User: The target is a DUF2507 domain-containing protein from Ammoniphilus: MRQSFAVSSLFKERILLPPESVSNSSLGYLFFREKLLELVLGDSETHILYWVGKELGNSLDILVTEEIEDIFLQLDLGQVHITQQTANLVKYRISHHRFNLLPPSRLEKTCYLEAGFIAGAFEKVTSYYCAAHVTLQENKDQVDVLIEVAIDRAKNLAT
The starting minibinder is: QELKIDENDPDLKEIKKEAKSLRKKSKKLIKDAGLKSKKAKKKVEKIAKKMGDTGERYQILLLKYFRSQGSKKKPFDLLGGVLDYVQIQIALNN

Computed backbone of the complex, before any changes:
């Protein structure tokens, strides 16, 4: 007998796996990111996640942006890799095995939490206003999340 | 190194128009909510202003970035969530 048909019924067909084949932490992540946040936050889910993420990032006890890689590993938010860095822009590629378990449209929306978080961390470290944009890099076997951080060096937040 | 944008960019004009419209709608929404405390009303008004200003700045900065890369992309419409966020703040402070 399958142990948990009720759980598998919560997920879309392309991620319908037996519960015993998906770790509990992955099922909790999917429940939250695919279902719960959308139901609770409605059409403004992405907007609210970005704002909340930015508030969290602003509150971090962080000294250098290089700490973001370790923070993401500790929170199990993914492996972070810088793909481009200029005075006004940092591009991150983030990978996690769970990204393949979400519909791409859900992944793009829900990762605005991470985008806000990174932008907020950047503001804390740099004292400049920062904004972040999410795109997906879809390959046949995996989906990576691309987060582009723009830095507004024209105006310092402290002044 | 400062990002620049054509002041006549139609997407820039649309962002500023949306921001102005949302400031008006936010004020009306807060007024109509009938918050009992003057302190609570001021708090929600401050939060609403911050959301509108932040959303406008977000979209302008990303628009500047996209144009600097030769892109015609539009930034995520962060301003579009302002009214729903104001409603949440009204509920939390009522």
């Amino acid at each position: 007998m399958r142990q948990s048909f009720a759980v598998s019924s919560l997920f879309k067909e392309r991620i319908l796996l037996p519960p015993e084949s998906v770790s509990n932490s992955s099922l909790g992540y999917l429940f939250f990111r695919e279902k719960l946040l959308e139901l609770v936050l409605g059409d403004s889910e992405t907007h609210i996640l970005y704002w909340v993420g930015k508030e969290l990032g602003n509150s971090l006890d962080i000294l250098v942006t290089e700490e973001i890689e370790d923070i993401f590993l500790q929170l199990d938010l993914g492996q972070v890799h810088i793909t481009q860095q200029t005075a006004n822009l940092v591009k991150y590629r983030i990978s996690h095995h769970r990204f393949n378990l979400l519909p791409p449209s859900r992944l793009e929306k829900t990762c605005y939490l991470e985008a806000g978080f990174i932008a907020g961390a950047f503001e804390k470290v740099t004292s400049y206003y920062c904004a972040a944009h999410v795109t997906l890099q879809e390959n046949k076997d995996q989906v990576d999340v691309l987060i582009e951080v723009a830095i507004d060096r024209a105006k310092n937040l402290a002044t | 190194q400062e990002l620049k944008i054509d002041e006549n960019d139609p997407d820039l004009k649309e962002i500023k128009k949306e921001a102005k419209s949302l400031r008006k709608k936010s004020k009306k929404l807060i007024k109509d909510a009938g918050l009992k405390s003057k302190k609570a009303k001021k708090k929600v008004e401050k939060i609403a202003k911050k959301m509108g200003d932040t959303g406008e700045r977000y979209q302008i900065l990303l628009l500047k970035y996209f144009r600097s890369q030769g892109s015609k992309k539009k930034p995520f419409d962060l301003l579009g969530g302002v009214l729903d966020y104001v409603q949440i703040q009204i509920a939390l402070n009522n």

Advisor: All structures and binding effects here are a prediction model's presumably reasonable guesses, not measurements.

User: What does F66Y/D77K do to the binder?

Advisor: Predicted binding is far weaker. Originally, F66 in helix 2 rests against target H133, and the backbone of loop residue D77 hydrogen-bonds to target H47. The mutant has no reliable placement, so neither mutation can be singled out.

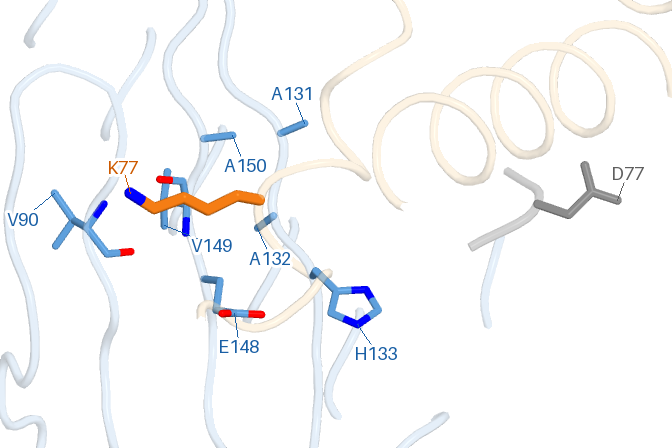
D77K is overlaid on the earlier pose near target A131, A132 and H133, with the old side chain gray, the new orange and target residues blue. Dashes in these pictures mark polar contacts in a single prediction; the text goes by what most predictions agree on, which may be fewer bonds.

User: What about F76G?

Advisor: It is predicted to destabilize the complex greatly. This loop phenylalanine covers target T46, H47 and Y112, and the mutant cannot be docked with confidence. Glycine removes the side chain and may also loosen the loop.

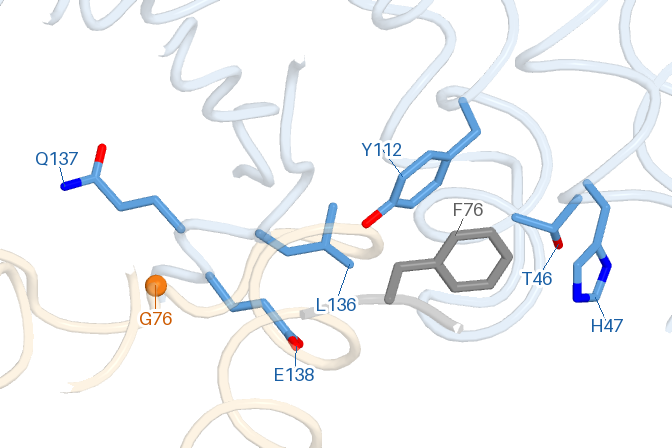
F76G is overlaid on the earlier pose beside target T46, H47 and Y112.

User: And Q1G/Y58D/D84G?

Advisor: This design outperforms the start in silico and becomes the template. In helix 2, Y58 lay against target Y50, A131 and A132. D58 instead hydrogen-bonds to Y50 and forms a salt bridge with target K54, though it sits near the similarly charged E123. G1 retains the terminal backbone bond to target N88, while G84 in helix 3 gives up a hydrogen bond to target S44. The new charge pair plausibly helps, but it is not isolated.

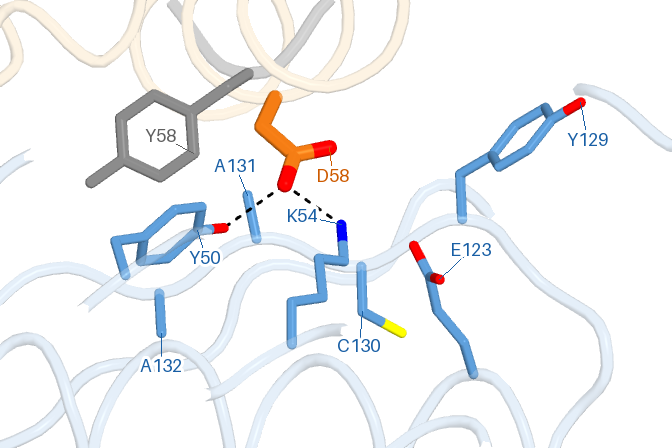
Y58D is shown with target Y50, K54, E123 and A131.

User: What happens with K73V/G81E/Y85M?

Advisor: The predicted effect is strongly negative. Loop position 73 loses only marginal contacts. In helix 3, E81 fills space beside target D43, S44 and H47 and hydrogen-bonds to S44, while M85 keeps Y85's contact with target I48 but leaves W51. Crowding at 81 or losing the aromatic contact could be responsible.

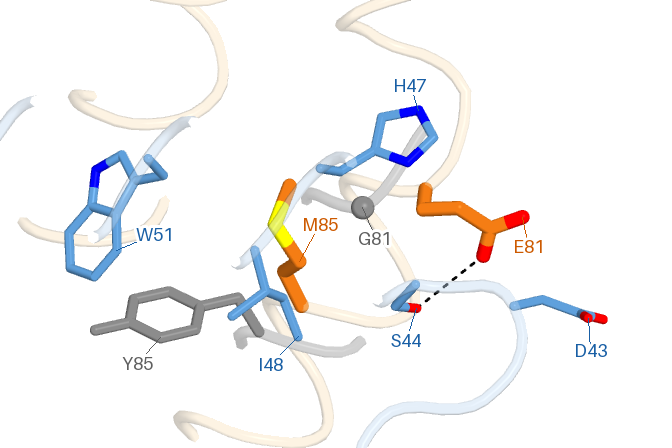
G81E and Y85M are shown with target D43, S44, H47, I48 and W51.

User: How does K50Q/R57Y/G81S fare?

Advisor: It underperforms badly in silico. Helix 2 loses the salt bridges from binder K50 to target E55 and from binder R57 to target E123. Y57 gains a hydrogen bond to target D152, and S81 bonds to D43 and S44, but these apparently cannot compensate.

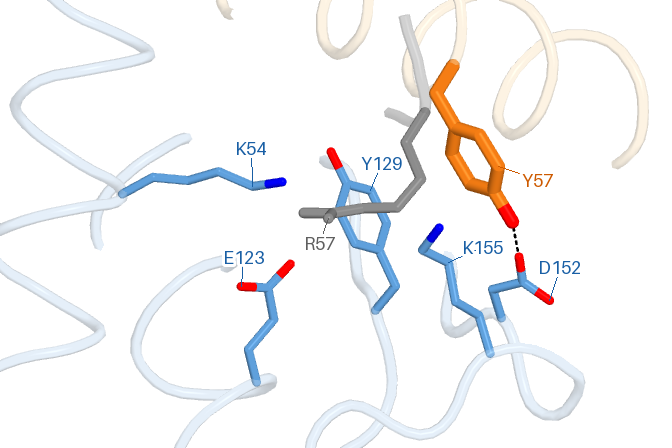
R57Y is shown with target E123, Y129, D152 and K155.

User: What about L3F/G84D?

Advisor: Predicted binding is stronger, making this the template. F3, in the N-terminal loop, lies against target N88 as leucine did, but offers a broader surface. D84 restores the hydrogen bond to target S44. Either or both may contribute.

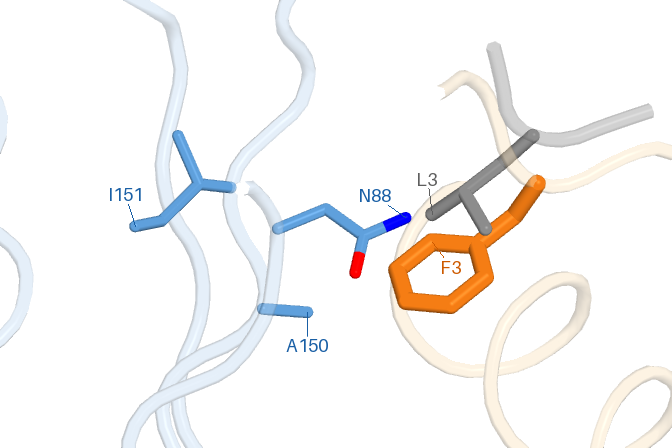
L3F is shown with target N88, A150 and I151.

User: And L62E/Y85A?

Advisor: The pair is predicted to destabilize the complex severely. L62 in helix 2 lies across target strand residues A131, A132 and H133. Glutamate adds hydrogen bonds there, but probably pays for shielding its charge from water. A85 also loses contact with target W51, so the cause may be shared.

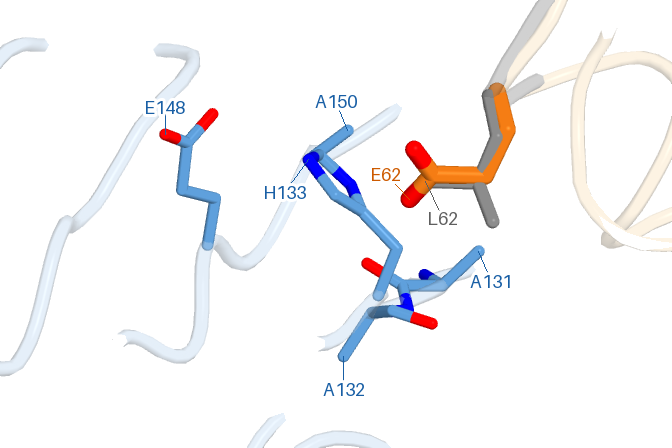
L62E is shown with target A131, A132 and H133.

User: What does G55L do?

Advisor: The predicted effect is positive, and this becomes the template. Glycine makes no lasting contact from this spot in helix 2, whereas leucine reaches target Y50 and W51. It likely helps by covering those aromatic rings, and leucine also suits a helix better.

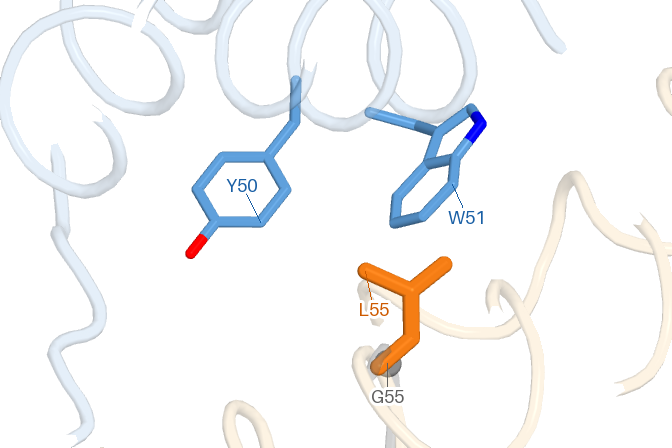
G55L is shown with target Y50 and W51.

User: And L78M?

Advisor: Predicted binding is about the same, so the template keeps leucine. L78, in the loop before helix 3, touches target Y50 and Y112. Methionine retains only Y50, suggesting that the Y112 contact is dispensable here.

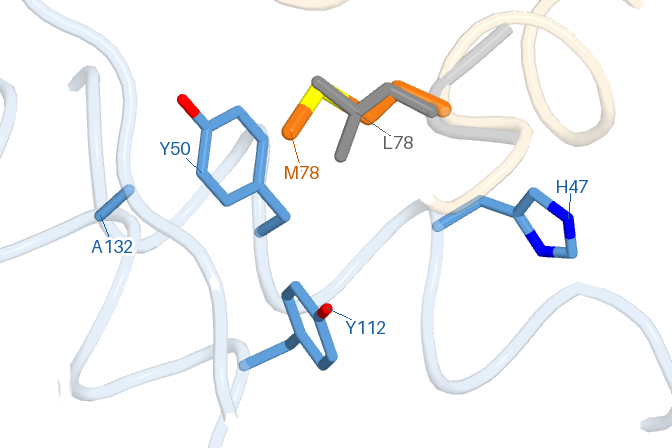
L78M is shown with target Y50 and Y112.

User: What about D77Q?

Advisor: The predicted effect is neutral, and the template stands. This loop residue bonds to target H47 through its backbone, which glutamine does equally well.

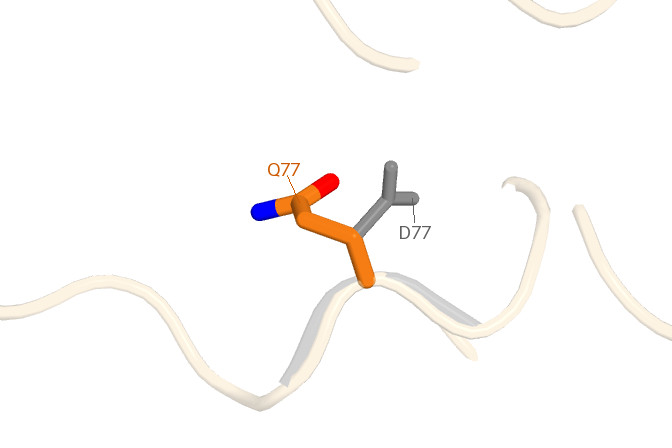
D77Q is shown with no target residue close enough to draw.

User: How does F3A/L61M/Y85R do?

Advisor: It underperforms the template in silico. A3 gives up F3's contacts with target N88 and A150. In helix 2, M61 keeps leucine's contacts around target A131 and A150 and adds Y129. R85 still touches target I48 and W51, but puts a charge beside hydrophobic side chains. The K50 salt bridge to target E55 also disappears, leaving several possible causes.

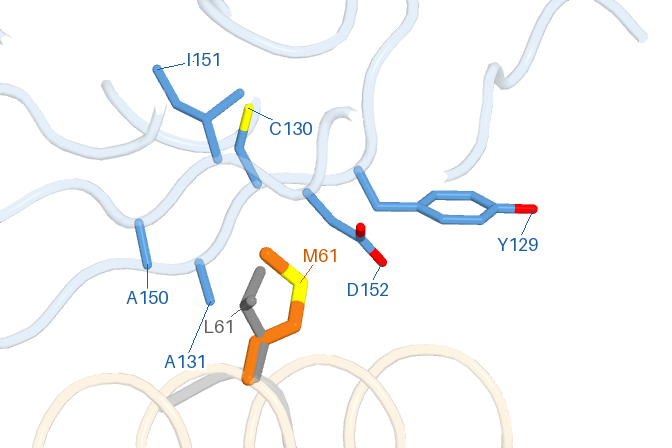
L61M is shown with target Y129, C130, A131, A150, I151 and D152.

User: And L55A/L78K?

Advisor: Predicted binding is weaker. A55 still touches target W51 but no longer reaches Y50. K78 stays against Y50, trading its Y112 contact for a hydrogen bond to the target's A132 backbone. Shrinking residue 55 plausibly undoes some of leucine's benefit, though the new charge may also cost something.

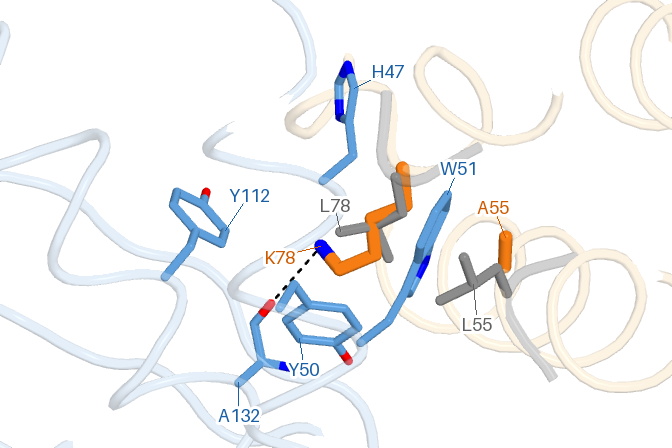
L55A and L78K are shown with target Y50, W51, Y112 and A132.

User: What happens with D58F?

Advisor: The predicted effect is sharply negative, and no trustworthy bound arrangement emerges. Phenylalanine can reproduce neither the hydrogen bond to target Y50 nor the salt bridge to K54. Tyrosine fits here in the starting design, so lost polarity seems a likelier cause than bulk alone.

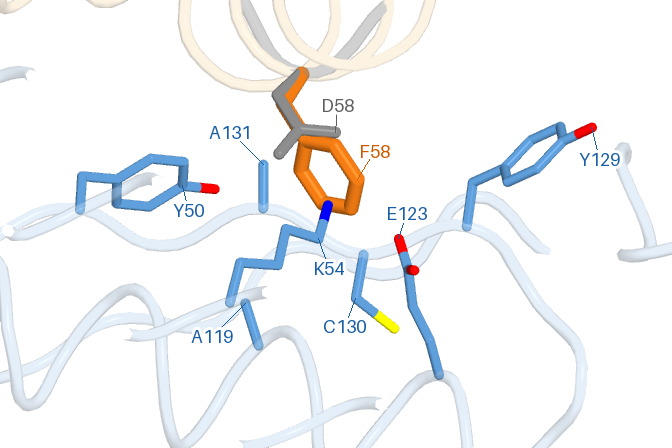
D58F is overlaid on the earlier pose among target Y50, K54, E123 and Y129.

User: What about F76D?

Advisor: It roughly matches the template in silico and is not kept. Aspartate leaves target T46 and H47, but hydrogen-bonds to Y112 and touches H133. Unlike glycine, it apparently offers a polar substitute for the ring's contacts.

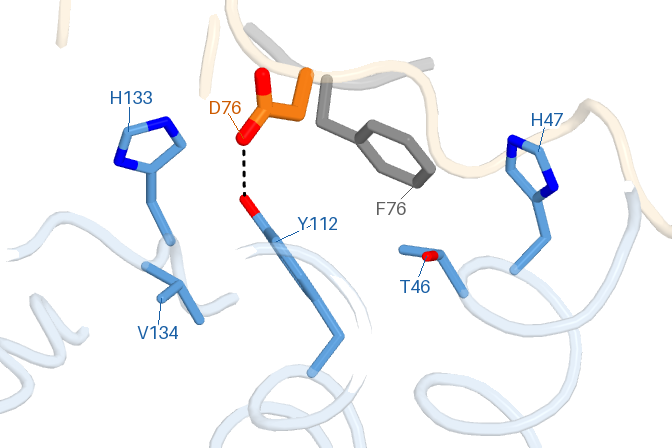
F76D is shown with target T46, H47, Y112 and H133.

User: And F76N/D77I?

Advisor: This is predicted to destabilize the complex. N76 also hydrogen-bonds to target Y112, but lacks aspartate's H133 contact. I77 loses the backbone bond to target H47 and only grazes it. The branched side chain may shift the loop, though neither mutation appears alone.

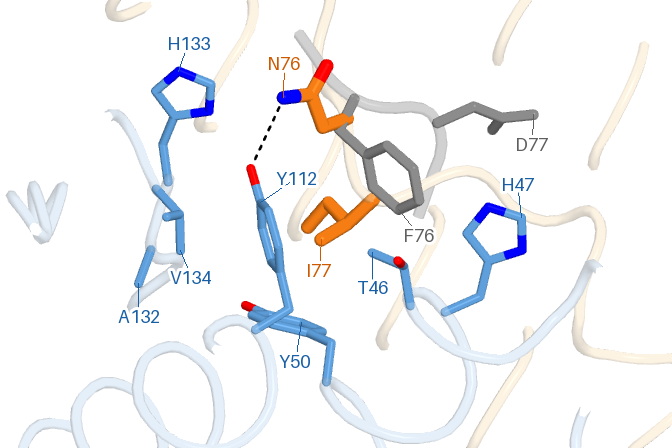
F76N and D77I are shown with target T46, H47, Y112 and H133.

User: What does D58S/L78F do?

Advisor: Predicted binding is weaker. S58 hydrogen-bonds to target Y50 and K54 but cannot form a salt bridge, and neighboring binder R57 loses its own with target E123. F78 keeps leucine's partners, Y50 and Y112, while binder F76 loses contact with Y112. Lost charge pairing or a crowded loop could explain the result.

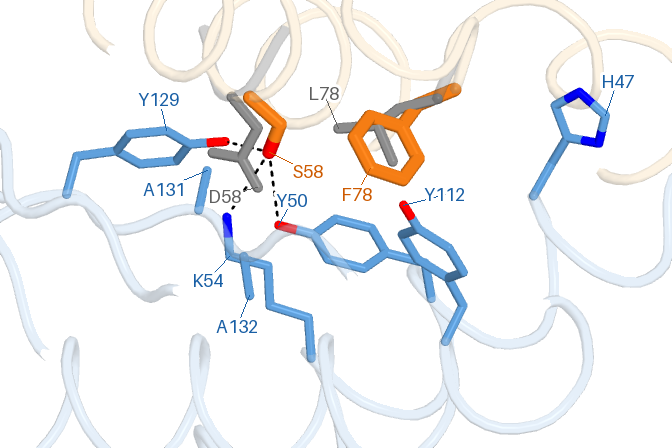
D58S and L78F are shown with target Y50, K54, Y112 and A131.

User: Which design is best overall, and what does this target want?

Advisor: The best carries Q1G/L3F/G55L/Y58D, with D84 restored. It far outperforms the start in silico, and its interface is confidently predicted: GEFKIDENDPDLKEIKKEAKSLRKKSKKLIKDAGLKSKKAKKKVEKIAKKMGDTLERDQILLLKYFRSQGSKKKPFDLLGGVLDYVQIQIALNN

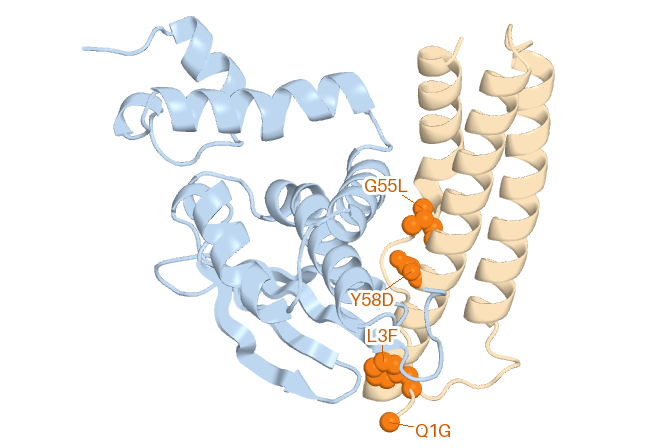
The final complex shows the target in pale blue, the binder in pale orange and side chains that differ from the start as orange spheres.

The predictions favor hydrophobic coverage from helix 2 combined with well-placed charges. The clearest evidence supports leucine at binder position 55, against target Y50 and W51, and a polar group at 58, preferably aspartate facing target K54. Binder L61, L62, Y65 and F66 cover the target's strands, while K50 and R57 pair with target E55 and E123. F3 against target N88, D84 bonded to S44 and Y85 against I48 and W51 complete the interface, though these preferences rest on combined mutations.

In the loop, the predictions favor phenylalanine or aspartate at 76, an intact backbone bond from 77 to target H47, and leucine or methionine at 78. They argue against glycine at 76 and phenylalanine at 58 and, less certainly, against charging 62, enlarging G81 or replacing Y85.